Fitting a nanobody to the strands and loops of EIF1AD

A lysine in one strand of the target offered a binder three things at once: a positive charge, a long hydrocarbon stem and an accessible backbone. It belonged to the probable RNA-binding protein EIF1AD from Bemisia tabaci, here possibly a single domain, and the binder was a nanobody. The structures were computed, and every effect on binding came from a calculated interface score rather than an experiment.

Target sequence: MTEPTAEQKIVKILSGKGNYLHEAELPDKTKFLISMPSKFRRNVWIKNGDFVIVDPIKEGNKVKGEISKVLTKDYIKYLRTANCWPEEFDEVKNEVSNRPPIEDSYSSSSSSDSE

Starting nanobody: QVQLQESGGGLVQAGGSLRLSCAASGGTISTYNMAWFRQAPGKAREFAAGIYGDSGITDYEDSVKGRFTISRDNAKNTMYLQMNSLKPEDTAVYYCAAVEDDIWTPIYRASNYDYWGKGTQVTVSS

Predicted structure:
């Protein structure tokens, strides 16, 4: 497990957009499209609410980043211990309700597209 | 260089609808982040809805989500705000704003916007 580089970003997956594209958000709620690189497409499953590390794409049109790493719970725990985890993502994760979000078939803590 | 002009404001009864337009000139809006901000009397200007430049991702303030729809017609170089189920608290001057799309730029922060329209009044009577 490695820490993100200075240029890499930790982002939250909001939704799939087809063609291996995902809508994601930064801790400050900035939203953009990211791509799943071909090396992961057969082996990696991503769902809404997952976290990933992305490499920024400065010169891209629609797509602003490419997924470098899909973060597991153990990886996230490692990043917390290394002081590399954004606190803003804990606010979303720490919803006080003991029940799952009712109006969605999946958890989406605050974004515009939680049903 | 980019100039923005809002239109479509007016007086409407609560529960009614309005469609605001923001016509742009001096630049192509399809690559700009654009947003609608609103300012009620005696209140700070607040974000209502935004659309990211190249991606076209939209975002909304919670109080308007599900009632307002932002859209863009690149052929007409115009952004729209469809406002449905209007409430008296939606009464405000509505401003369109634009800024060149830059990687990792928040859509909701007014200080990030370079170009502003003059505003159009929306008044919702009870």
């Amino acid at each position: 497990m490695t820490e993100p580089t200075a240029e890499q970003k930790i982002v939250k997956i909001l939704s799939g957009k087809g063609n291996y594209l995902h809508e994601a958000e930064l801790p400050d709620k900035t939203k953009f499209l990211i791509s799943m690189p071909s090396k992961f497409r057969r082996n990696v499953w991503i769902k809404n609410g997952d976290f990933v590390i992305v490499d920024p794409i400065k010169e891209g049109n629609k797509v602003k980043g490419e997924i470098s790493k899909v973060l597991t719970k153990d990886y996230i725990k490692y990043l917390r211990t290394a002081n590399c985890w954004p606190e803003e993502f804990d606010e979303v994760k720490n919803e006080v309700s003991n029940r799952p979000p009712i109006e969605d078939s999946y958890s989406s803590s605050s974004s515009s597209d939680s049903e | 260089q980019v100039q923005l002009q809002e239109s479509g404001g007016g007086l409407v009864q609560a529960g009614g609808s309005l469609r605001l337009s923001c016509a742009a000139s001096g630049g192509t809006i399809s690559t700009y982040n654009m947003a609608w901000f609103r300012q009620a009397p005696g209140k700070a200007r607040e974000f209502a809805a935004g659309i990211y430049g190249d991606s076209g991702i939209t975002d909304y303030e919670d109080s308007v989500k599900g009632r307002f729809t932002i859209s863009r017609d690149n052929a007409k170089n115009t952004m729209y705000l469809q406002m449905n189920s209007l409430k008296p608290e939606d009464t405000a001057v509505y401003y369109c704003a634009a800024v060149e799309d830059d990687i990792w730029t928040p859509i909701y922060r007014a200080s990030n916007y370079d170009y502003w329209g003059k505003g159009t009044q929306v008044t919702v009577s009870s």

Numbered sequentially along each chain, with no antibody scheme, that lysine was the target's K31. In the nanobody's CDR2, Y52 hydrogen-bonded to its backbone, D59 paired with its charge, and I57 lay across it and the target's E23, F32 and L33. In CDR3, W104 rested against the target's K9, L26, F32, P56 and K64, with I103 and D101 also meeting K64. All replacements were made in the nanobody.

The first candidate, D54Q+S55D, ranked lower than the starting design. The binder's D54 had touched the target's N61 and formed a salt bridge with K64, while its S55 sat against L33. The variant could not be placed reliably. Losing the charge pair or putting a carboxylate beside a leucine might have been responsible, and both replacements were dropped.

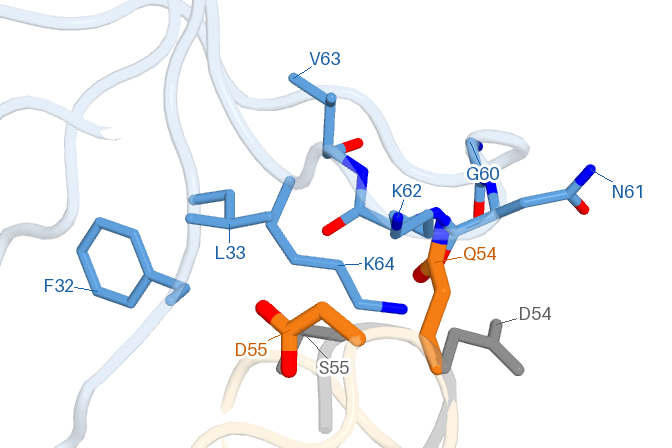
D54Q+S55D is overlaid on the earlier pose near target L33, N61 and K64, with old side chains gray, new ones orange and target residues blue. The close-ups each come from a single predicted structure, whose polar contacts are dashed; the description keeps to bonds found in a majority of the models.

With D102G+Y108F, the modelled interface improved greatly. The binder's D102 had made no lasting contact, and the glycine only grazed the target's K64. Y108 had lain against the target's D28 and K29 and hydrogen-bonded to the D28 backbone; phenylalanine, lacking the hydroxyl, kept just the packing on D28. The binder's R109 also gained a salt bridge to D28. Glycine may have let CDR3 settle differently, but the credit could not be divided. The pair was carried forward.

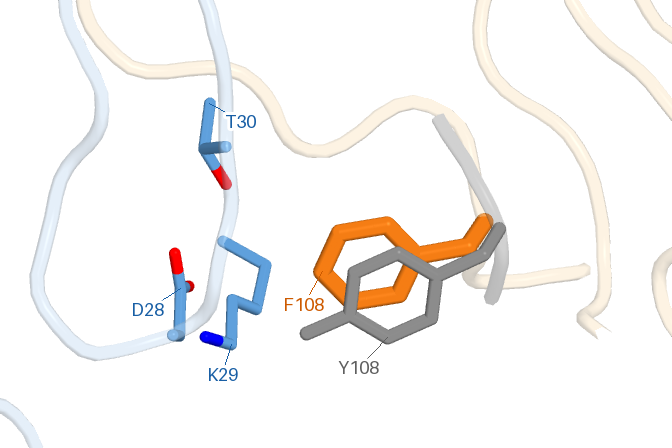
Y108F is shown beside target D28, K29 and T30.

D101E was predicted to be severely damaging relative to this new design. The binder's aspartate had formed a salt bridge with the target's K64, and with glutamate no dependable pose emerged. The charge was unchanged and the side chain only one methylene longer, which suggested that the position demanded a precise reach or loop geometry. D101 stayed.

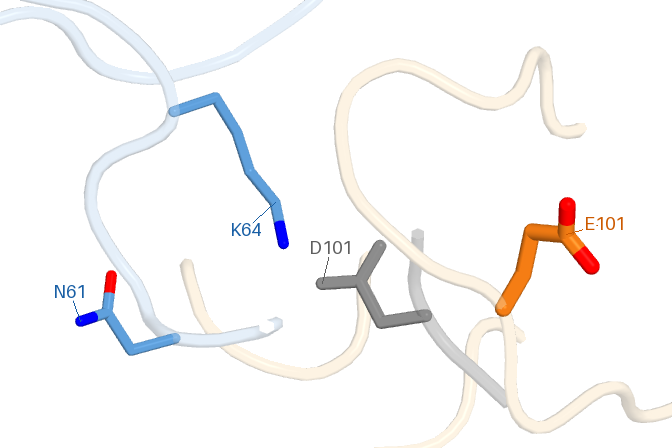
D101E is overlaid on the earlier pose near target N61 and K64.

F108I was inferior by the score to the best design so far. The ring had packed on the target's D28, whereas isoleucine leaned on K29 in a shifted pose. The binder's R109 lost its salt bridge to D28, although D54 recovered one to K64. A branched aliphatic group was perhaps a poor substitute for a flat ring against this loop, so phenylalanine was kept.

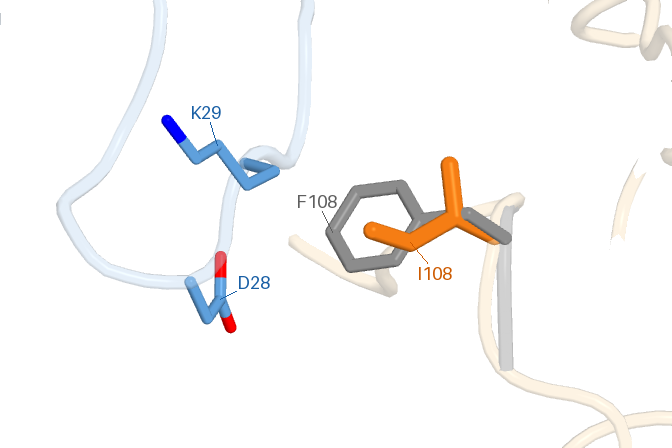
F108I is shown by target D28 and K29, with the old binder laid onto the new pose.

D59L+I103L ranked far lower and was set aside. The binder's D59 had both packed and paired with the target's K31, and I103 had rested on P56 and K64; the variant's position was too uncertain to assign contacts. Leucine could not supply a salt bridge at 59, and at 103 it moved a branch point away from the backbone. Either change could have unsettled the fit.

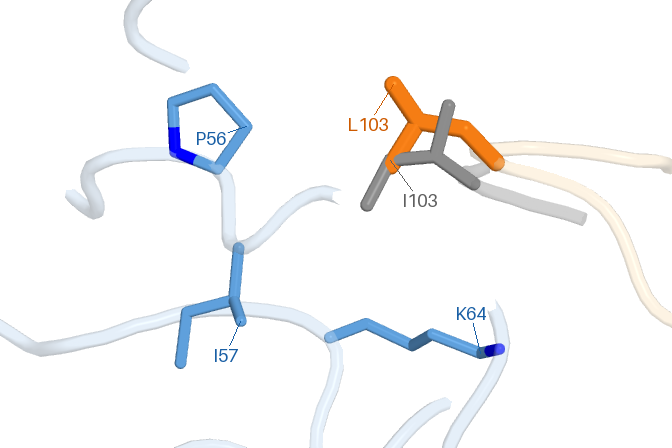
I103L is overlaid on the earlier pose beside target P56, I57 and K64.

P106S was predicted to boost binding and joined the best design so far. Proline and serine alike only skimmed the target's D28 and T30, and the binder actually lost both the F108 packing and the R109 salt bridge at D28. The contacts therefore did not explain the gain. Possibly a small residue free of proline's ring let the CDR3 backbone relax.

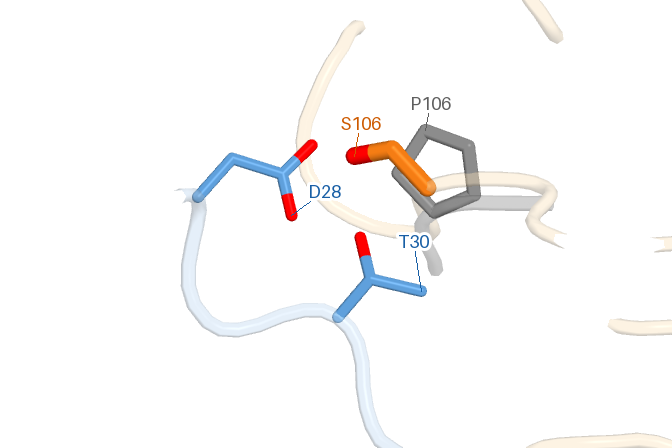
P106S is shown near target D28 and T30.

The candidate D54S+T105I ranked higher than that design, and both replacements were retained. By then the binder's D54 had been lying against the target's N61 and K62. In an altered pose, serine kept the packing on N61 and hydrogen-bonded to the backbone of both residues, a role well suited to a short hydroxyl side chain. Isoleucine at 105, like threonine before it, scarcely reached the target's T30. The new hydrogen bonds offered a plausible reason, though neither replacement was tested alone.

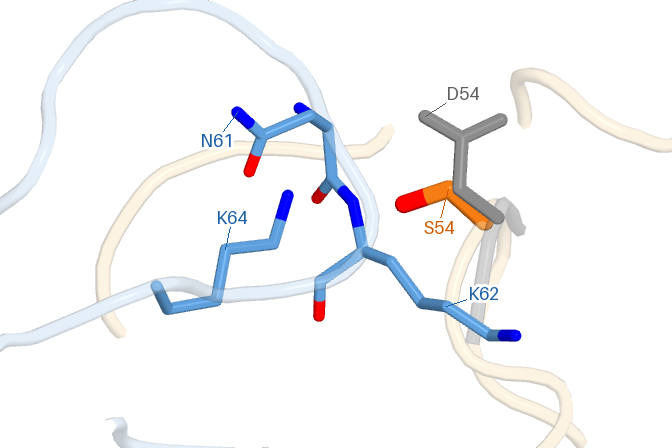
D54S is shown with target N61, K62 and K64.

Under Y52F, the modelled interface deteriorated sharply. The binder's tyrosine had packed on the target's T30 and K31 and hydrogen-bonded to the K31 backbone, and the phenylalanine variant found no convincing placement. Since only the hydroxyl had been removed, that bond probably helped fix CDR2 against the strand. Tyrosine remained.

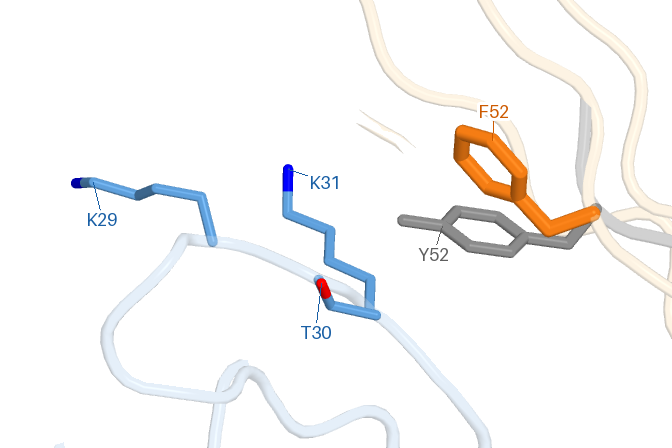
Y52F is shown beside target K29, T30 and K31.

S55E+I105L was predicted to diminish binding greatly and was not adopted. The binder's S55 had sat on the target's L33, I105 had only brushed T30, and the variant gave no trustworthy pose. A long acid beside a leucine seemed an awkward match. However, leucine at 105 also removed the branching near the backbone that threonine and isoleucine share, which could have mattered to the loop.

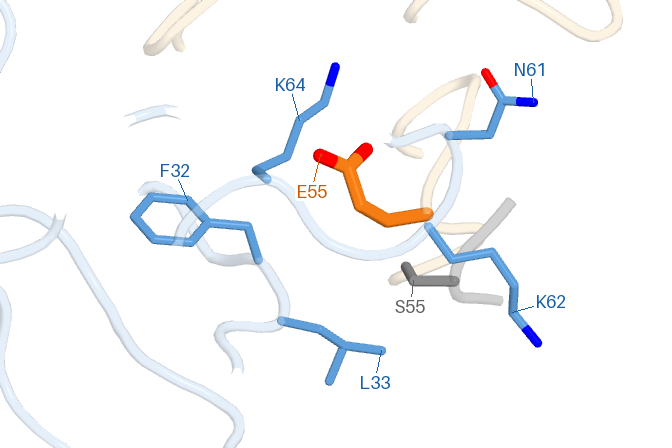
S55E is shown among target F32, L33, N61, K62 and K64.

The pair S55R+I103R proved far inferior by the score and was discarded. The binder's serine and isoleucine had packed on the target's L33 and on P56 and K64, respectively, but with the arginines the complex could not be modelled with confidence. Both put bulk and charge against largely nonpolar surfaces, and the one at 103 may also have been repelled by K64.

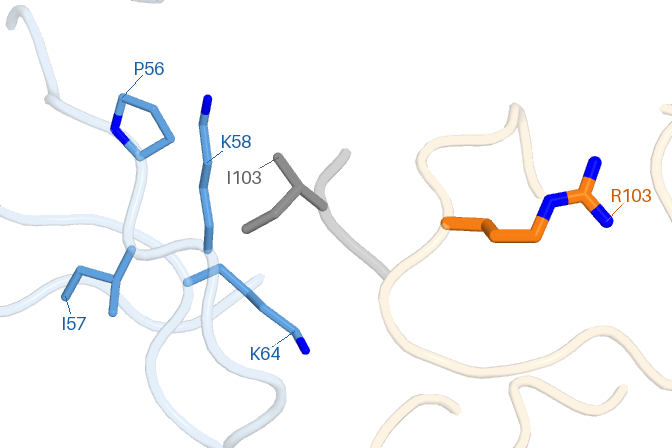
I103R is overlaid on the earlier pose near target P56, I57, K58 and K64.

F108Y, which restored the original residue, ranked lower than the best design so far. The binder's phenylalanine now lay on the target's K29. Tyrosine kept that packing and added hydrogen bonds to the K29 backbone and to K31, but the pose moved, and the binder's S54 lost its bond to the N61 backbone while gaining packing on K62. Satisfying the hydroxyl may have cost a better arrangement elsewhere. Phenylalanine stayed, now favored over tyrosine in a direct comparison.

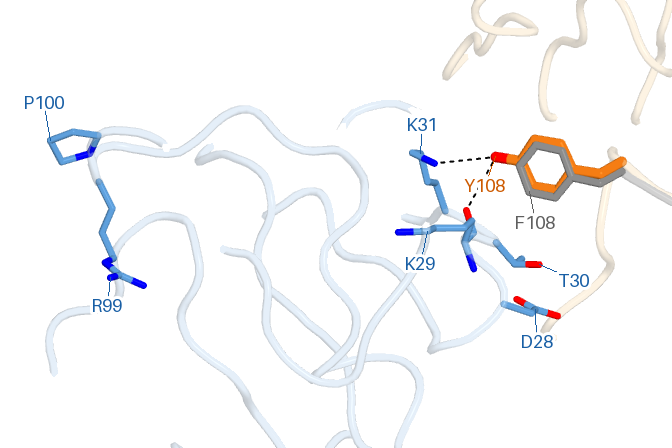
F108Y is shown with target D28, K29, T30 and K31.

For S55E+D59R, the prediction was heavy damage, and neither replacement was kept. The binder's S55 had met the target's L33 and D59 had paired with K31; no reliable arrangement took their place. Arginine would have set a positive charge against that lysine, while glutamate again brought an acid to the leucine. The result fitted a need for an acid at 59 without proving it.

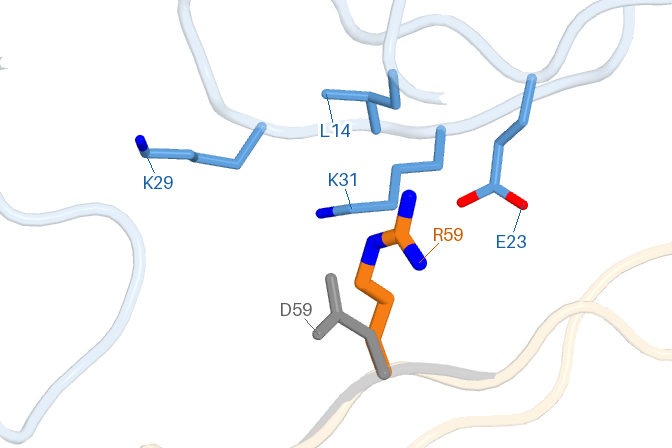
D59R is overlaid on the earlier pose near target E23, K29 and K31.

S54W+I57R also ranked far below the best design so far, leaving it unchanged. The binder's S54 had bonded to the backbone of the target's N61 and K62, and I57 had covered E23, K31, F32 and L33. The variant's pose was unresolved. Tryptophan was likely too large for the serine's place, and arginine, despite the nearby E23, would have brought charge onto a patch that was partly hydrophobic and included a lysine.

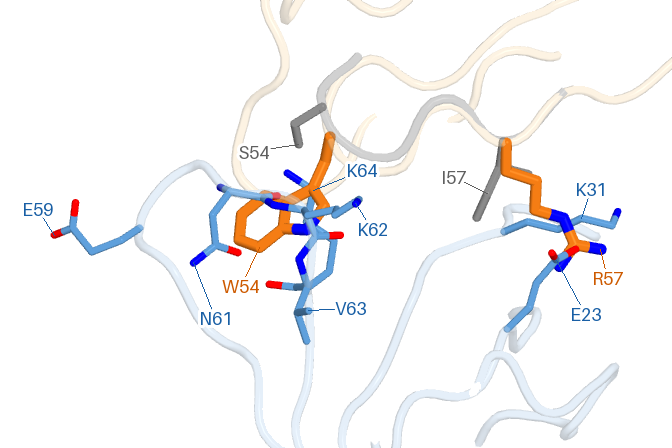
S54W+I57R is overlaid on the earlier pose near target E23, K31, N61 and K62.

S106R made the modelled interface deteriorate markedly. Where the binder's serine had hardly touched the target's D28 and T30, arginine packed on D28 and formed a salt bridge with it. The pose shifted, however, and the binder's F108 moved from K29 to D28. The large side chain may have displaced CDR3 at a cost the exposed charge pair could not repay. Serine was retained.

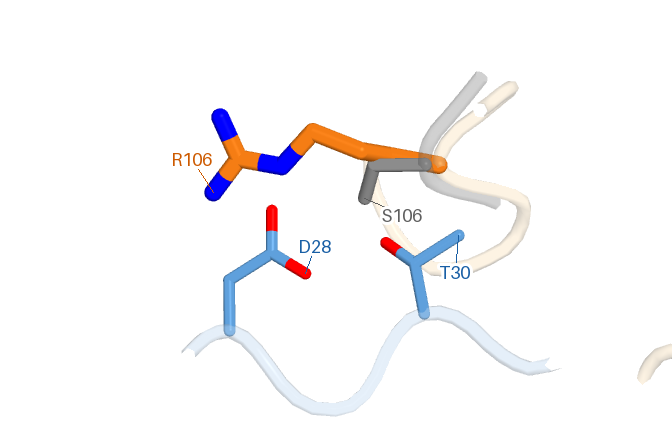
S106R is shown next to target D28 and T30.

Y52G+R109P was predicted to weaken binding drastically and was rejected. Glycine stripped away the binder's ring on the target's T30 and K31 along with its backbone hydrogen bond, and no credible pose remained. The binder's R109 had no persistent contact by then, but proline could have distorted CDR3. The tyrosine's loss alone was a reasonable suspect, given Y52F.

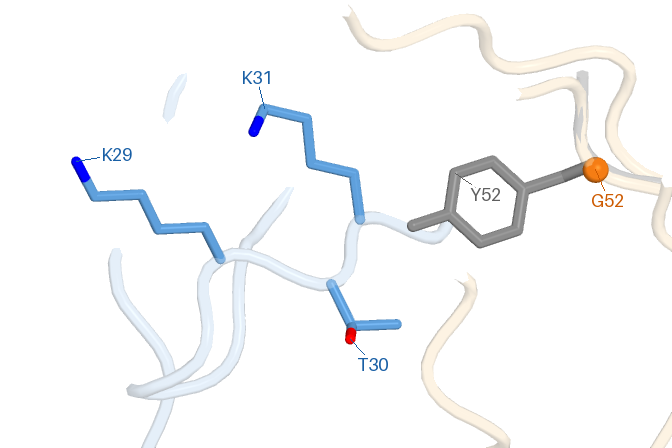
Y52G is shown beside target K29, T30 and K31.

The best design overall carried D54S+D102G+T105I+P106S+Y108F. It ranked far higher than the start and had a confidently predicted interface.

Final nanobody: QVQLQESGGGLVQAGGSLRLSCAASGGTISTYNMAWFRQAPGKAREFAAGIYGSSGITDYEDSVKGRFTISRDNAKNTMYLQMNSLKPEDTAVYYCAAVEDGIWISIFRASNYDYWGKGTQVTVSS

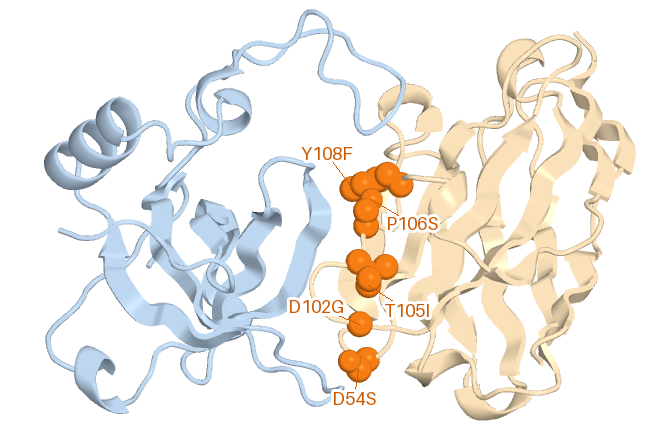
The final complex shows the target in pale blue and the binder in pale orange, with side chains that differ from the start as orange spheres.

The predictions favored a binder that held the target's K31 with tyrosine at 52, hydroxyl included, and met K64 with aspartate rather than glutamate at 101. They also kept aspartate at 59 facing K31, isoleucines at 57 and 103 on the neighboring surfaces, and small serines at 54 and 55 by the N61 loop and L33, although these were varied only in pairs. The binder's W104 spanned the hydrophobic patch around the target's L26, F32, V54 and P56, but was never replaced. At the edge, the models preferred phenylalanine at 108 against K29 and serine at 106, with glycine at 102 and isoleucine at 105 supported only alongside other changes. They argued against large or charged residues at 55, against arginine at 57, 59, 103 or 106, and against adding polar contacts near the target's D28 and K29 at the expense of the overall fit.